# A minibinder against a bacterial DUF4426 domain

The surface that this binder covered was built largely from β-strands, with loops and short helical stretches at its margins. It belonged to a bacterial DUF4426 domain-containing protein, and it mixed aromatic and aliphatic side chains with polar and acidic ones.

Target sequence: MKNLLNSLAKILIFSALSFTFISQSASAENVLETPDYIIHYNAFNSTAIDATAAKQNNLIRSKYTGMLNIAVFKKQADDSTVPVKSINRGTVENLLRQQQSLTFKTIVEGSAKNRAIYYIASFRFADEEQMNFAIELQPDPNQAPIKLTLTQVFYVQ

The starting design was a helical minibinder of 66 residues: MRRKLTREQVVKTLRYLRGMDFDDEELYRFIRGHYLMMGYDREEVDRFLKENFDYLKRAYRSFRRR

Backbone model:
């Protein structure tokens, strides 16, 4: 167990370190930048989400359930960003190509002045299972969707 | 599961958010809420903010003046 966690951490650290050592960390593992948008995302065990946030938003925390969270920000003329809505769809599949469709729940946090918009989808995983995500984000219905992919191994904790 | 926050990661996020008009308390709450919603451990987020918020708010203010 400990050796497997160290190996996974080493892989993640190696990717982040390579990115960090060469230039400003893209933080690209959890941030996708396009010409018009900045997308923040993470996939994690549902047991990791803050309990207060889970209760307030009717999110189920369980040891075999993972979550993918996405927040979409649109670049303004001054290159700053503001949160925007997006139509999101996607799938997650394991190495046996067993596929799950992702249903995104919209969560709005904060006041009108400090609003954050999150899209959370839940999925099932088995211990030590590698999951491949294929996501399409469409914040502008008149443009092609933004593609977001990621691969991650999940461990029951 | 033990995803760790770094100054570099958070500063990059704040640079993109410089158009939003946060005061110090709102900035603190936004950073905390954002990373908790992204599945970071509550104790790690709170420790990170305790150690780094003074630096982060100054960085954010500098981005807004540009």
């Amino acid at each position: 167990m400990k050796n497997l966690l160290n190996s996974l951490a080493k892989i993640l650290i190696f990717s982040a370190l390579s990115f960090t050592f060469i230039s400003q960390s893209a933080s690209a593992e959890n941030v996708l930048e396009t010409p018009d948008y900045i997308i923040h995302y993470n996939a994690f065990n549902s047991t990791a989400i803050d309990a207060t946030a889970a209760k307030q938003n009717n999110l189920i925390r369980s040891k075999y359930t993972g979550m993918l969270n996405i927040a979409v920000f649109k670049k303004q003329a001054d290159d700053s960003t503001v949160p925007v809505k997006s139509i999101n769809r996607g799938t997650v599949e394991n190495l046996l190509r067993q596929q799950q469709s992702l249903t995104f729940k919209t969560i709005v946090e904060g006041s009108a002045k400090n609003r954050a918009i999150y899209y959370i989808a839940s999925f099932r995983f088995a211990d030590e299972e590698q999951m491949n995500f294929a996501i399409e984000l469409q914040p502008d219905p008149n443009q092609a969707p933004i593609k977001l992919t990621l691969t991650q191994v999940f461990y029951v904790q | 599961m033990r995803r760790k926050l770094t100054r570099e990661q958070v500063v990059k996020t704040l640079r993109y958010l410089r158009g939003m008009d946060f005061d110090d308390e709102e900035l603190y709450r936004f950073i905390r809420g954002h990373y908790l919603m992204m599945g970071y451990d509550r104790e790690e987020v709170d420790r990170f903010l305790k150690e780094n918020f003074d630096y982060l708010k100054r960085a954010y203010r500098s981005f807004r003046r540009r």

Each mutant was made from the running best and compared with it. All structures, and every gain, loss or lack of change in binding, were computed rather than measured.

## L17F

L17, in the binder's first helix, rested against target F73. With phenylalanine in its place, predicted affinity was lower. The mutant could not be positioned reliably on the target, so its contacts were unknown. The ring may have been too bulky for the space that leucine occupied.

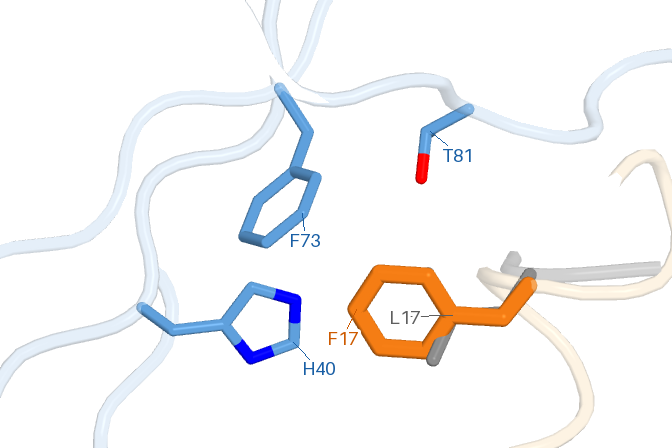
L17F near target H40, F73 and T81, with the old side chain in gray, the new one in orange and target residues in blue. Each close-up shows one of several predicted models, with close polar atoms joined by dashes; the text counts only contacts that most of the models share.

## G19E

G19, in the loop after the first helix, only grazed target S80. Glutamate here was predicted to impair binding severely, and no dependable complex emerged. The loop may have needed a backbone conformation that glycine adopts easily, and the new charge could also have been repelled by target D78.

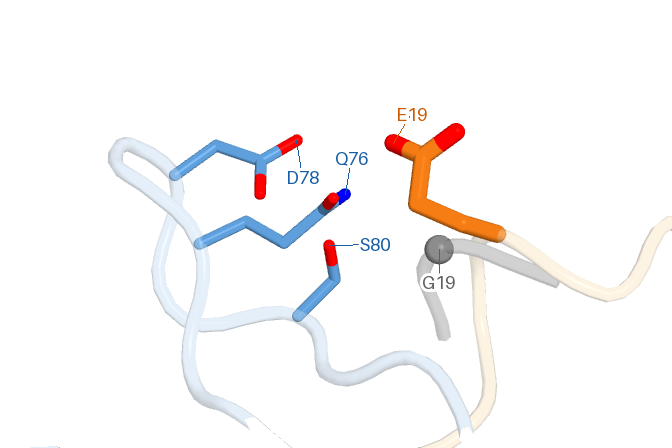
G19E beside target Q76, D78 and S80.

## R18Y

In the same binder loop, R18 hydrogen-bonded to the backbone of target D78 and lay against S80. Tyrosine was predicted to be deleterious. The mutant's placement was uncertain, but a long, positively charged donor plausibly suited this acidic target loop better than an aromatic ring.

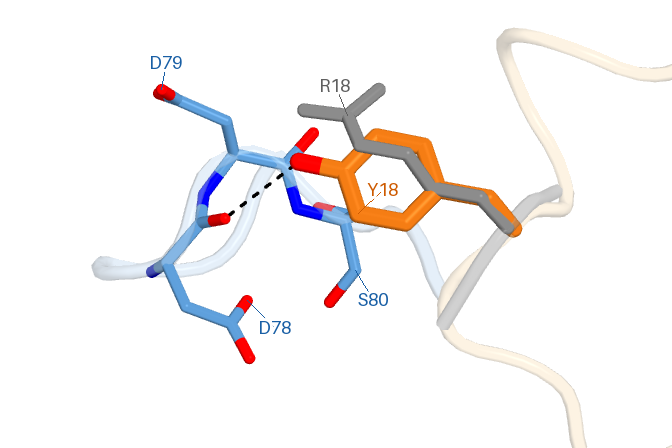
R18Y with target D78, D79 and S80.

## H34M and M37L

Both replacements fell in the binder's second helix. H34 contacted target H40 and hydrogen-bonded to Y118, while M37 lay against target I107 and Y118 and made a backbone hydrogen bond to N69. Predicted affinity was much lower for the double mutant. With no trustworthy model of the complex, neither replacement could be singled out.

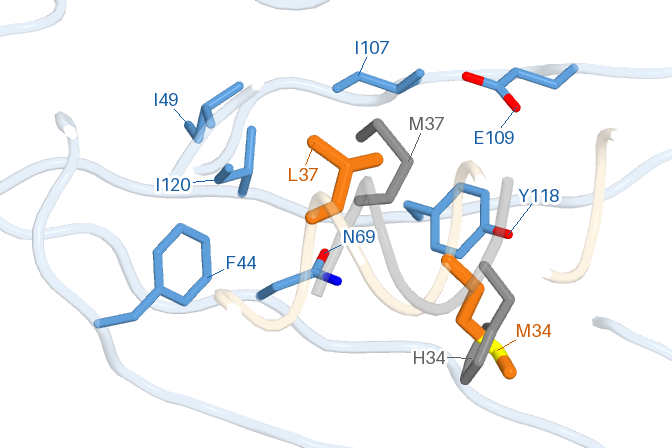
M37L and H34M among target residues including N69, I107, Y118 and I120.

## H34F

Binder H34, the partner of target H40 and Y118, was next replaced alone. Phenylalanine was predicted to improve binding, and the mutant became the running best. The new ring gave up the hydrogen bond but touched target H40, F73 and Y118. A larger, nonpolar ring probably fitted this aromatic cluster well enough to outweigh the lost polar interaction.

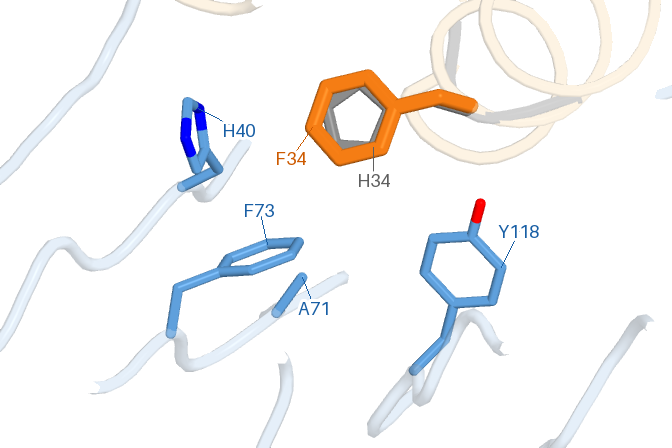
H34F with target H40, A71, F73 and Y118.

## Y16R

Y16, in the binder's first helix, lay against target I38 and T81 and formed backbone hydrogen bonds with T81. Arginine was predicted to be beneficial and was carried forward.

R16 retained the I38 contact and the bonds to T81. Elsewhere, binder F34 gained a backbone hydrogen bond to target Y118, while binder T13 and M38 lost contact with target H40 and Y118, respectively. A positive charge may have suited the nearby target E29 and E33, but no new salt bridge appeared, and the contacts did not clearly explain the gain.

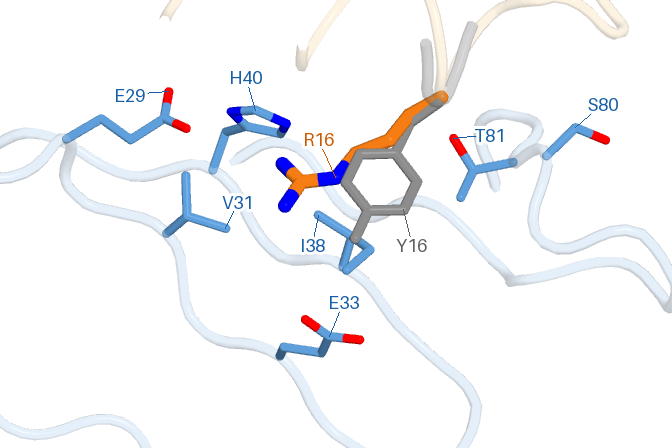
Y16R near target E29, E33, I38 and T81.

## K12R

K12, also in the binder's first helix, made only glancing contact with target E29. The replacement with arginine was predicted to be neutral and was not kept. R12 merely brushed target S27, consistent with a peripheral position where either basic side chain would serve.

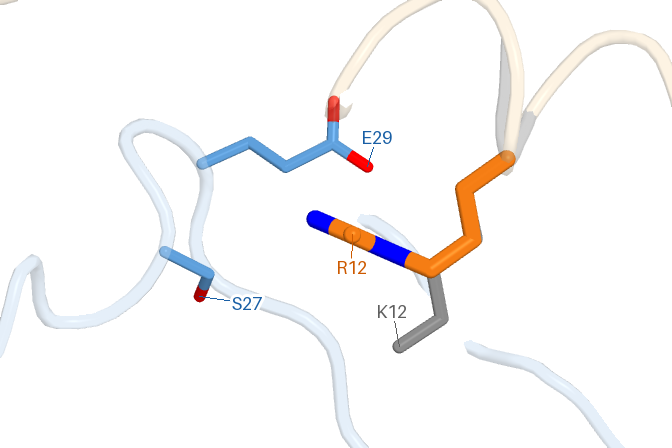
K12R beside target S27 and E29.

## G39N

G39, in the loop after the binder's second helix, lightly touched target F44 and A48. Asparagine made predicted affinity far lower. It lay against F44, but binder R3 lost its hydrogen bonds to target A28 and N30, and binder M37 lost contact with target I49. A side chain at this close approach may have nudged the binder out of position.

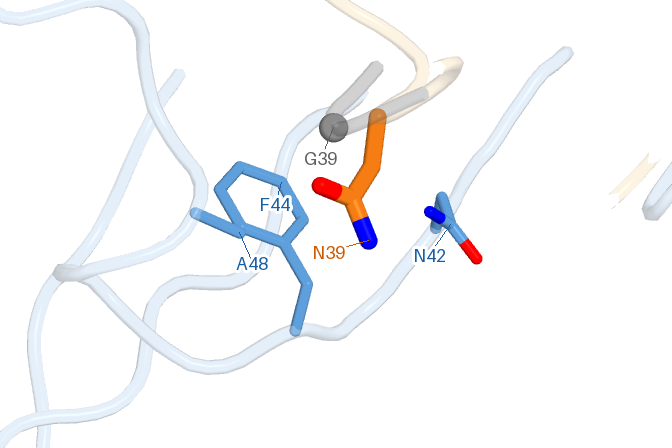
G39N with target N42, F44 and A48.

## M37V and R42H

Binder M37 now contacted target I49, I107, Y118 and I120 and kept its backbone bond to N69. R42, in the binder's third helix, was only just in reach of target D50. Together, valine and histidine were predicted to be strongly deleterious, and the binding mode could not be established. Valine is short and disfavored in helices, and histidine is a weaker partner for aspartate than arginine, so either could have contributed.

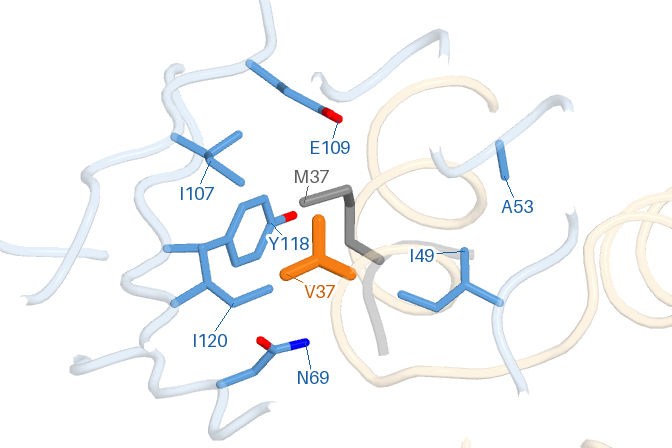
M37V among target I49, I107, Y118 and I120.

## T13I and M37Y

T13, in the binder's first helix, skimmed target E29 and H40, while binder M37 sat against the hydrophobic group of target I49, I107, Y118 and I120. Predicted affinity was higher with isoleucine and tyrosine, and both entered the running best.

I13 settled against target H40. Y37 contacted target A53, I107, E109 and Y118, kept the backbone bond to N69, and added hydrogen bonds to N57 and E109. Binder F30 also reached target F73, although binder F34 lost its packing against Y118. Tyrosine appeared to suit a hydrophobic site with a polar rim, but its share of the gain could not be separated from that of I13.

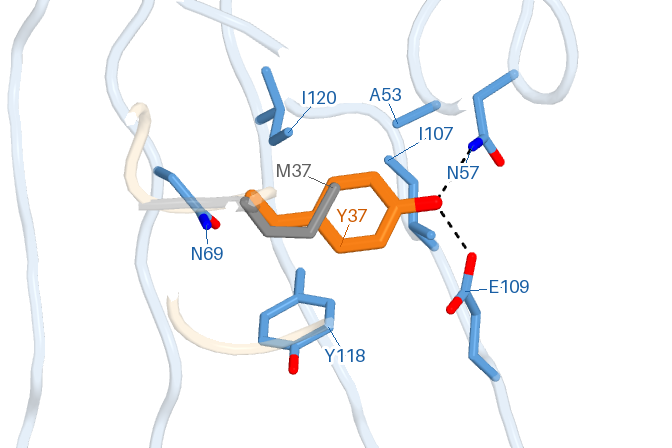
M37Y with target A53, N57, I107, E109 and Y118.

## G19R and F34L

Binder G19 still just reached target S80, while binder F34 lay against target H40 and F73 and made a backbone hydrogen bond to Y118. This pair of replacements was predicted to impair binding greatly.

R19 formed a salt bridge with target D78, hydrogen-bonded to S80 and touched Q76, and binder Y37 reached target I120. L34 kept the backbone bond and rested on Y118, but no longer met H40 or F73. Loss of the ring, loss of the glycine, or both may have outweighed the new contacts.

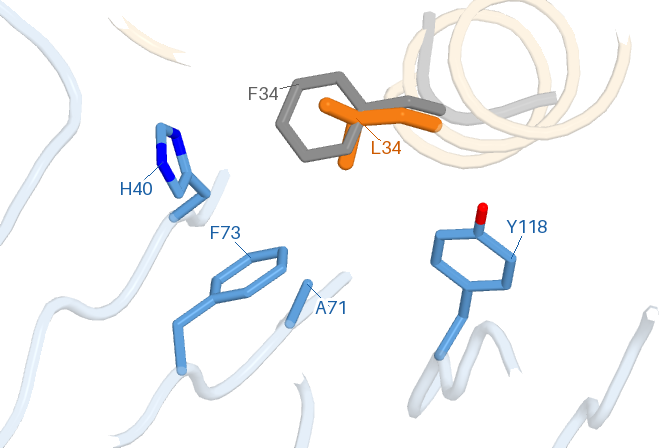
F34L with target H40, A71, F73 and Y118.

## F34A

Here binder F34 alone was replaced, removing the ring that lay against target H40 and F73. Predicted affinity was much lower. A34 retained only the backbone hydrogen bond to target Y118, which suggested that the value of this position lay in filling the aromatic cluster.

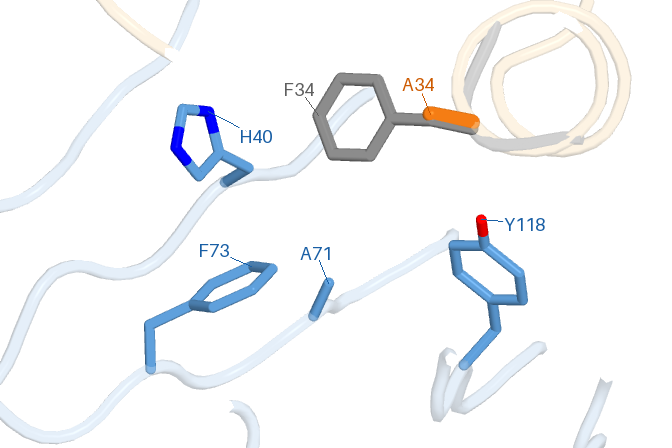
F34A with target H40, A71, F73 and Y118.

## Y37S

Binder Y37 spanned target A53, I107, E109 and Y118 and hydrogen-bonded to N57, E109 and N69. Serine was predicted to be highly deleterious. It bonded to N69 and touched Y118 but fell short of the other partners, and binder F30 and L36 lost contact with target F73 and D50, respectively. A hydroxyl apparently achieved little without the ring to fill the site and carry it to the rim.

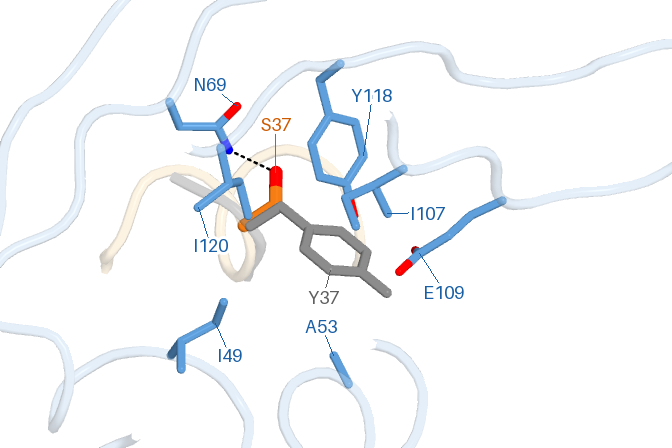
Y37S among target N69, I107, E109 and Y118.

## D21L

D21, in the loop between the binder's first two helices, made a backbone hydrogen bond to target N114. Leucine was predicted to impair binding markedly. The binder shifted, placing L21 against target E29 and V31, while binder M20 and F30 parted from target V82 and F73, respectively. Aspartate may have helped to shape the loop, or leucine may have drawn it toward a different patch.

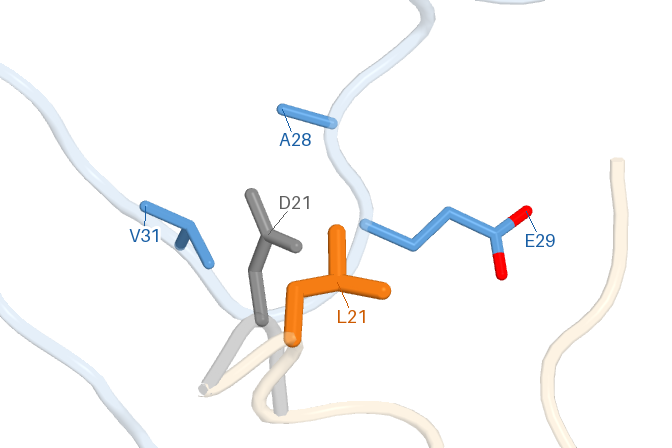
D21L near target A28, E29 and V31, with the old binder laid onto the new pose.

## G39D

Binder G39, with its faint contacts to target F44 and A48, was this time replaced with aspartate. Predicted affinity was far lower. D39 leaned on F44 and binder Y37 gained contacts with target I49 and I120, but binder L36 and M38 lost their packing against target D50 and N42, respectively. Since neutral asparagine had fared similarly, crowding or the loss of glycine's flexibility seemed a likelier cause than charge.

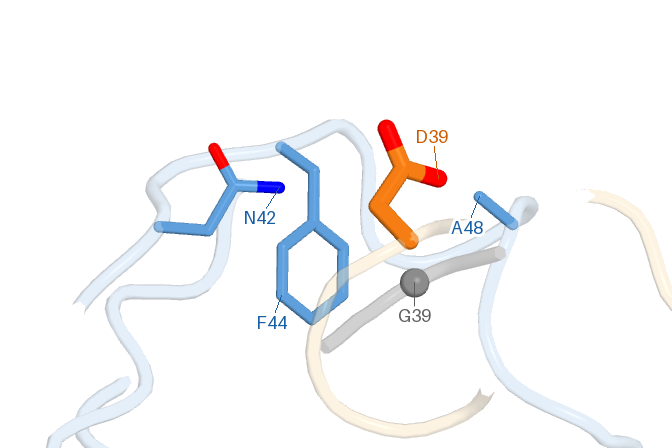
G39D with target N42, F44 and A48.

## L17A and M38L

Binder L17 rested on target F73. M38, at the end of the binder's second helix, lay along target H40, Y41, N42 and N69 and made a backbone hydrogen bond to N42. The double replacement was predicted to be severely deleterious.

A17 lost F73 and scarcely reached target T81, while L38 kept the methionine's partners except H40. Binder M20 and F30 also lost target V82 and F73, respectively. Packing around the aromatic cluster had apparently loosened, although the individual contributions were unresolved.

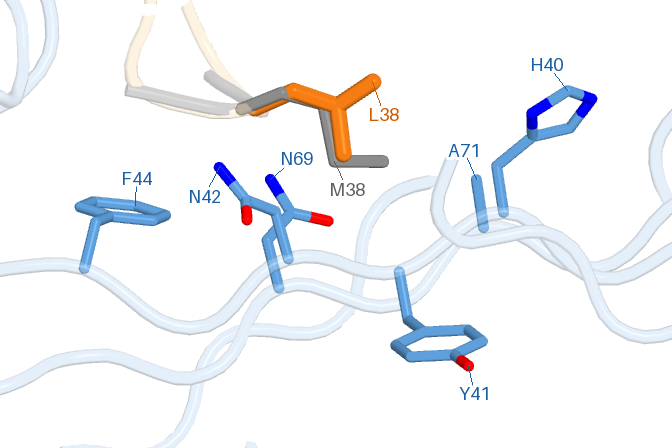
M38L with target H40, Y41, N42 and N69.

## M1F and M20F

M1, at the binder's N-terminus, had no persistent contact with the target, whereas the binder loop residue M20 touched target V82, P83 and N114. With phenylalanine at both positions, predicted affinity was much lower.

F1 likewise found no lasting partner, and F20 kept the methionine's contacts. Binder R15 gained a salt bridge with target D79, while binder F30 lost target F73. These modest changes did not account for the size of the effect.

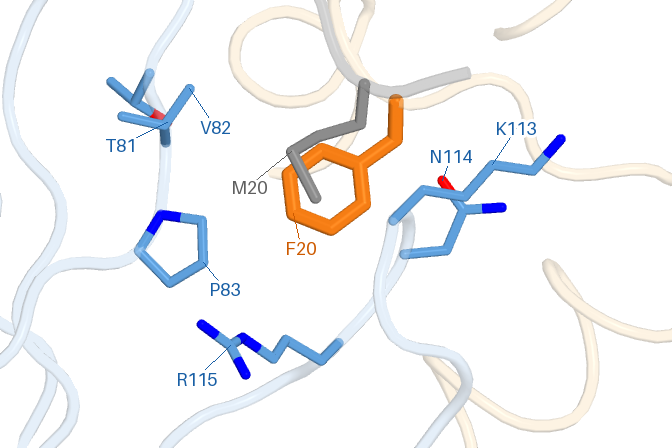
M20F near target V82, P83 and N114.

## F30M

F30, in the binder's second helix, lay against target F73 and A116. Methionine was predicted to leave binding essentially unchanged and was not adopted. M30 lost both contacts and only brushed target Y118. The F30–F73 contact had disappeared in several earlier mutants with lower predicted affinity, but this result suggested that its loss had not been the main cause.

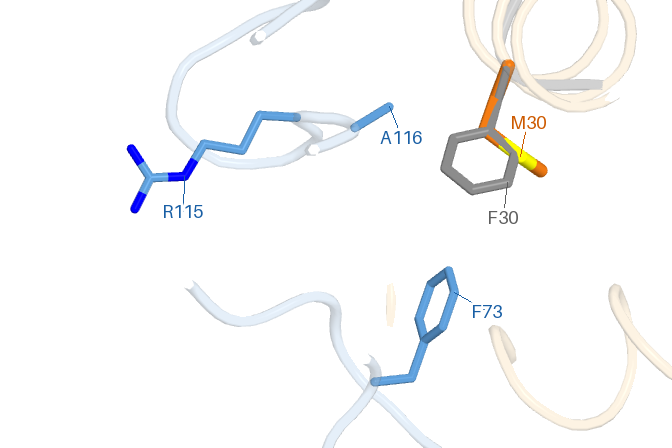
F30M with target F73, R115 and A116.

## The final design

The best design overall carried T13I, Y16R, H34F and M37Y. Its predicted affinity was much higher than that of the starting design, and its interface was modelled with confidence.

Final sequence: MRRKLTREQVVKILRRLRGMDFDDEELYRFIRGFYLYMGYDREEVDRFLKENFDYLKRAYRSFRRR

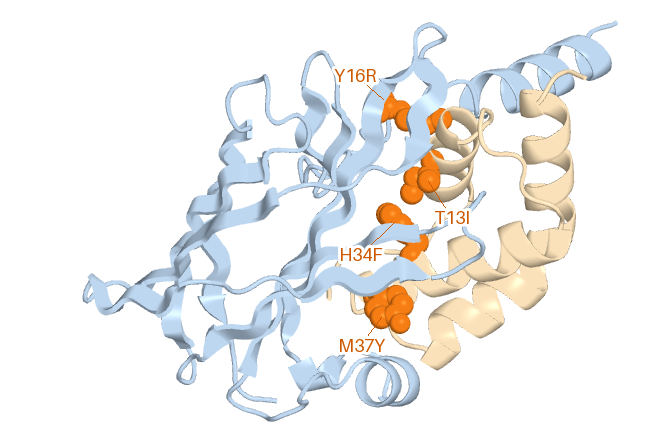
The whole final complex, with the target in pale blue, the binder in pale orange and the side chains that differ from the start as orange spheres.

## What the target wants from a binder

The predictions favored an interface carried by aromatic residues at binder positions 34 and 37. Position 34 was best served by phenylalanine against target H40 and F73. Position 37 suited tyrosine, which covered target I107 and Y118 while hydrogen-bonding to N57 and E109. Around them, the favored design had hydrophobic side chains of moderate size at binder I13, L17, M20 and M38, although only position 17 was varied alone.

Toward the edges, the predictions preferred arginine to tyrosine at binder positions 16 and 18, the latter facing the target's acidic loop at D78. They also supported keeping binder D21, and they tolerated arginine at position 12 and methionine at position 30.

They argued against small side chains at binder positions 34 and 37, phenylalanine at 17, leucine at 21, and replacement of the loop glycines G19 and G39. Those glycines hardly touched the target, yet every mutant that altered either had much lower predicted affinity, even when the new side chain added contacts.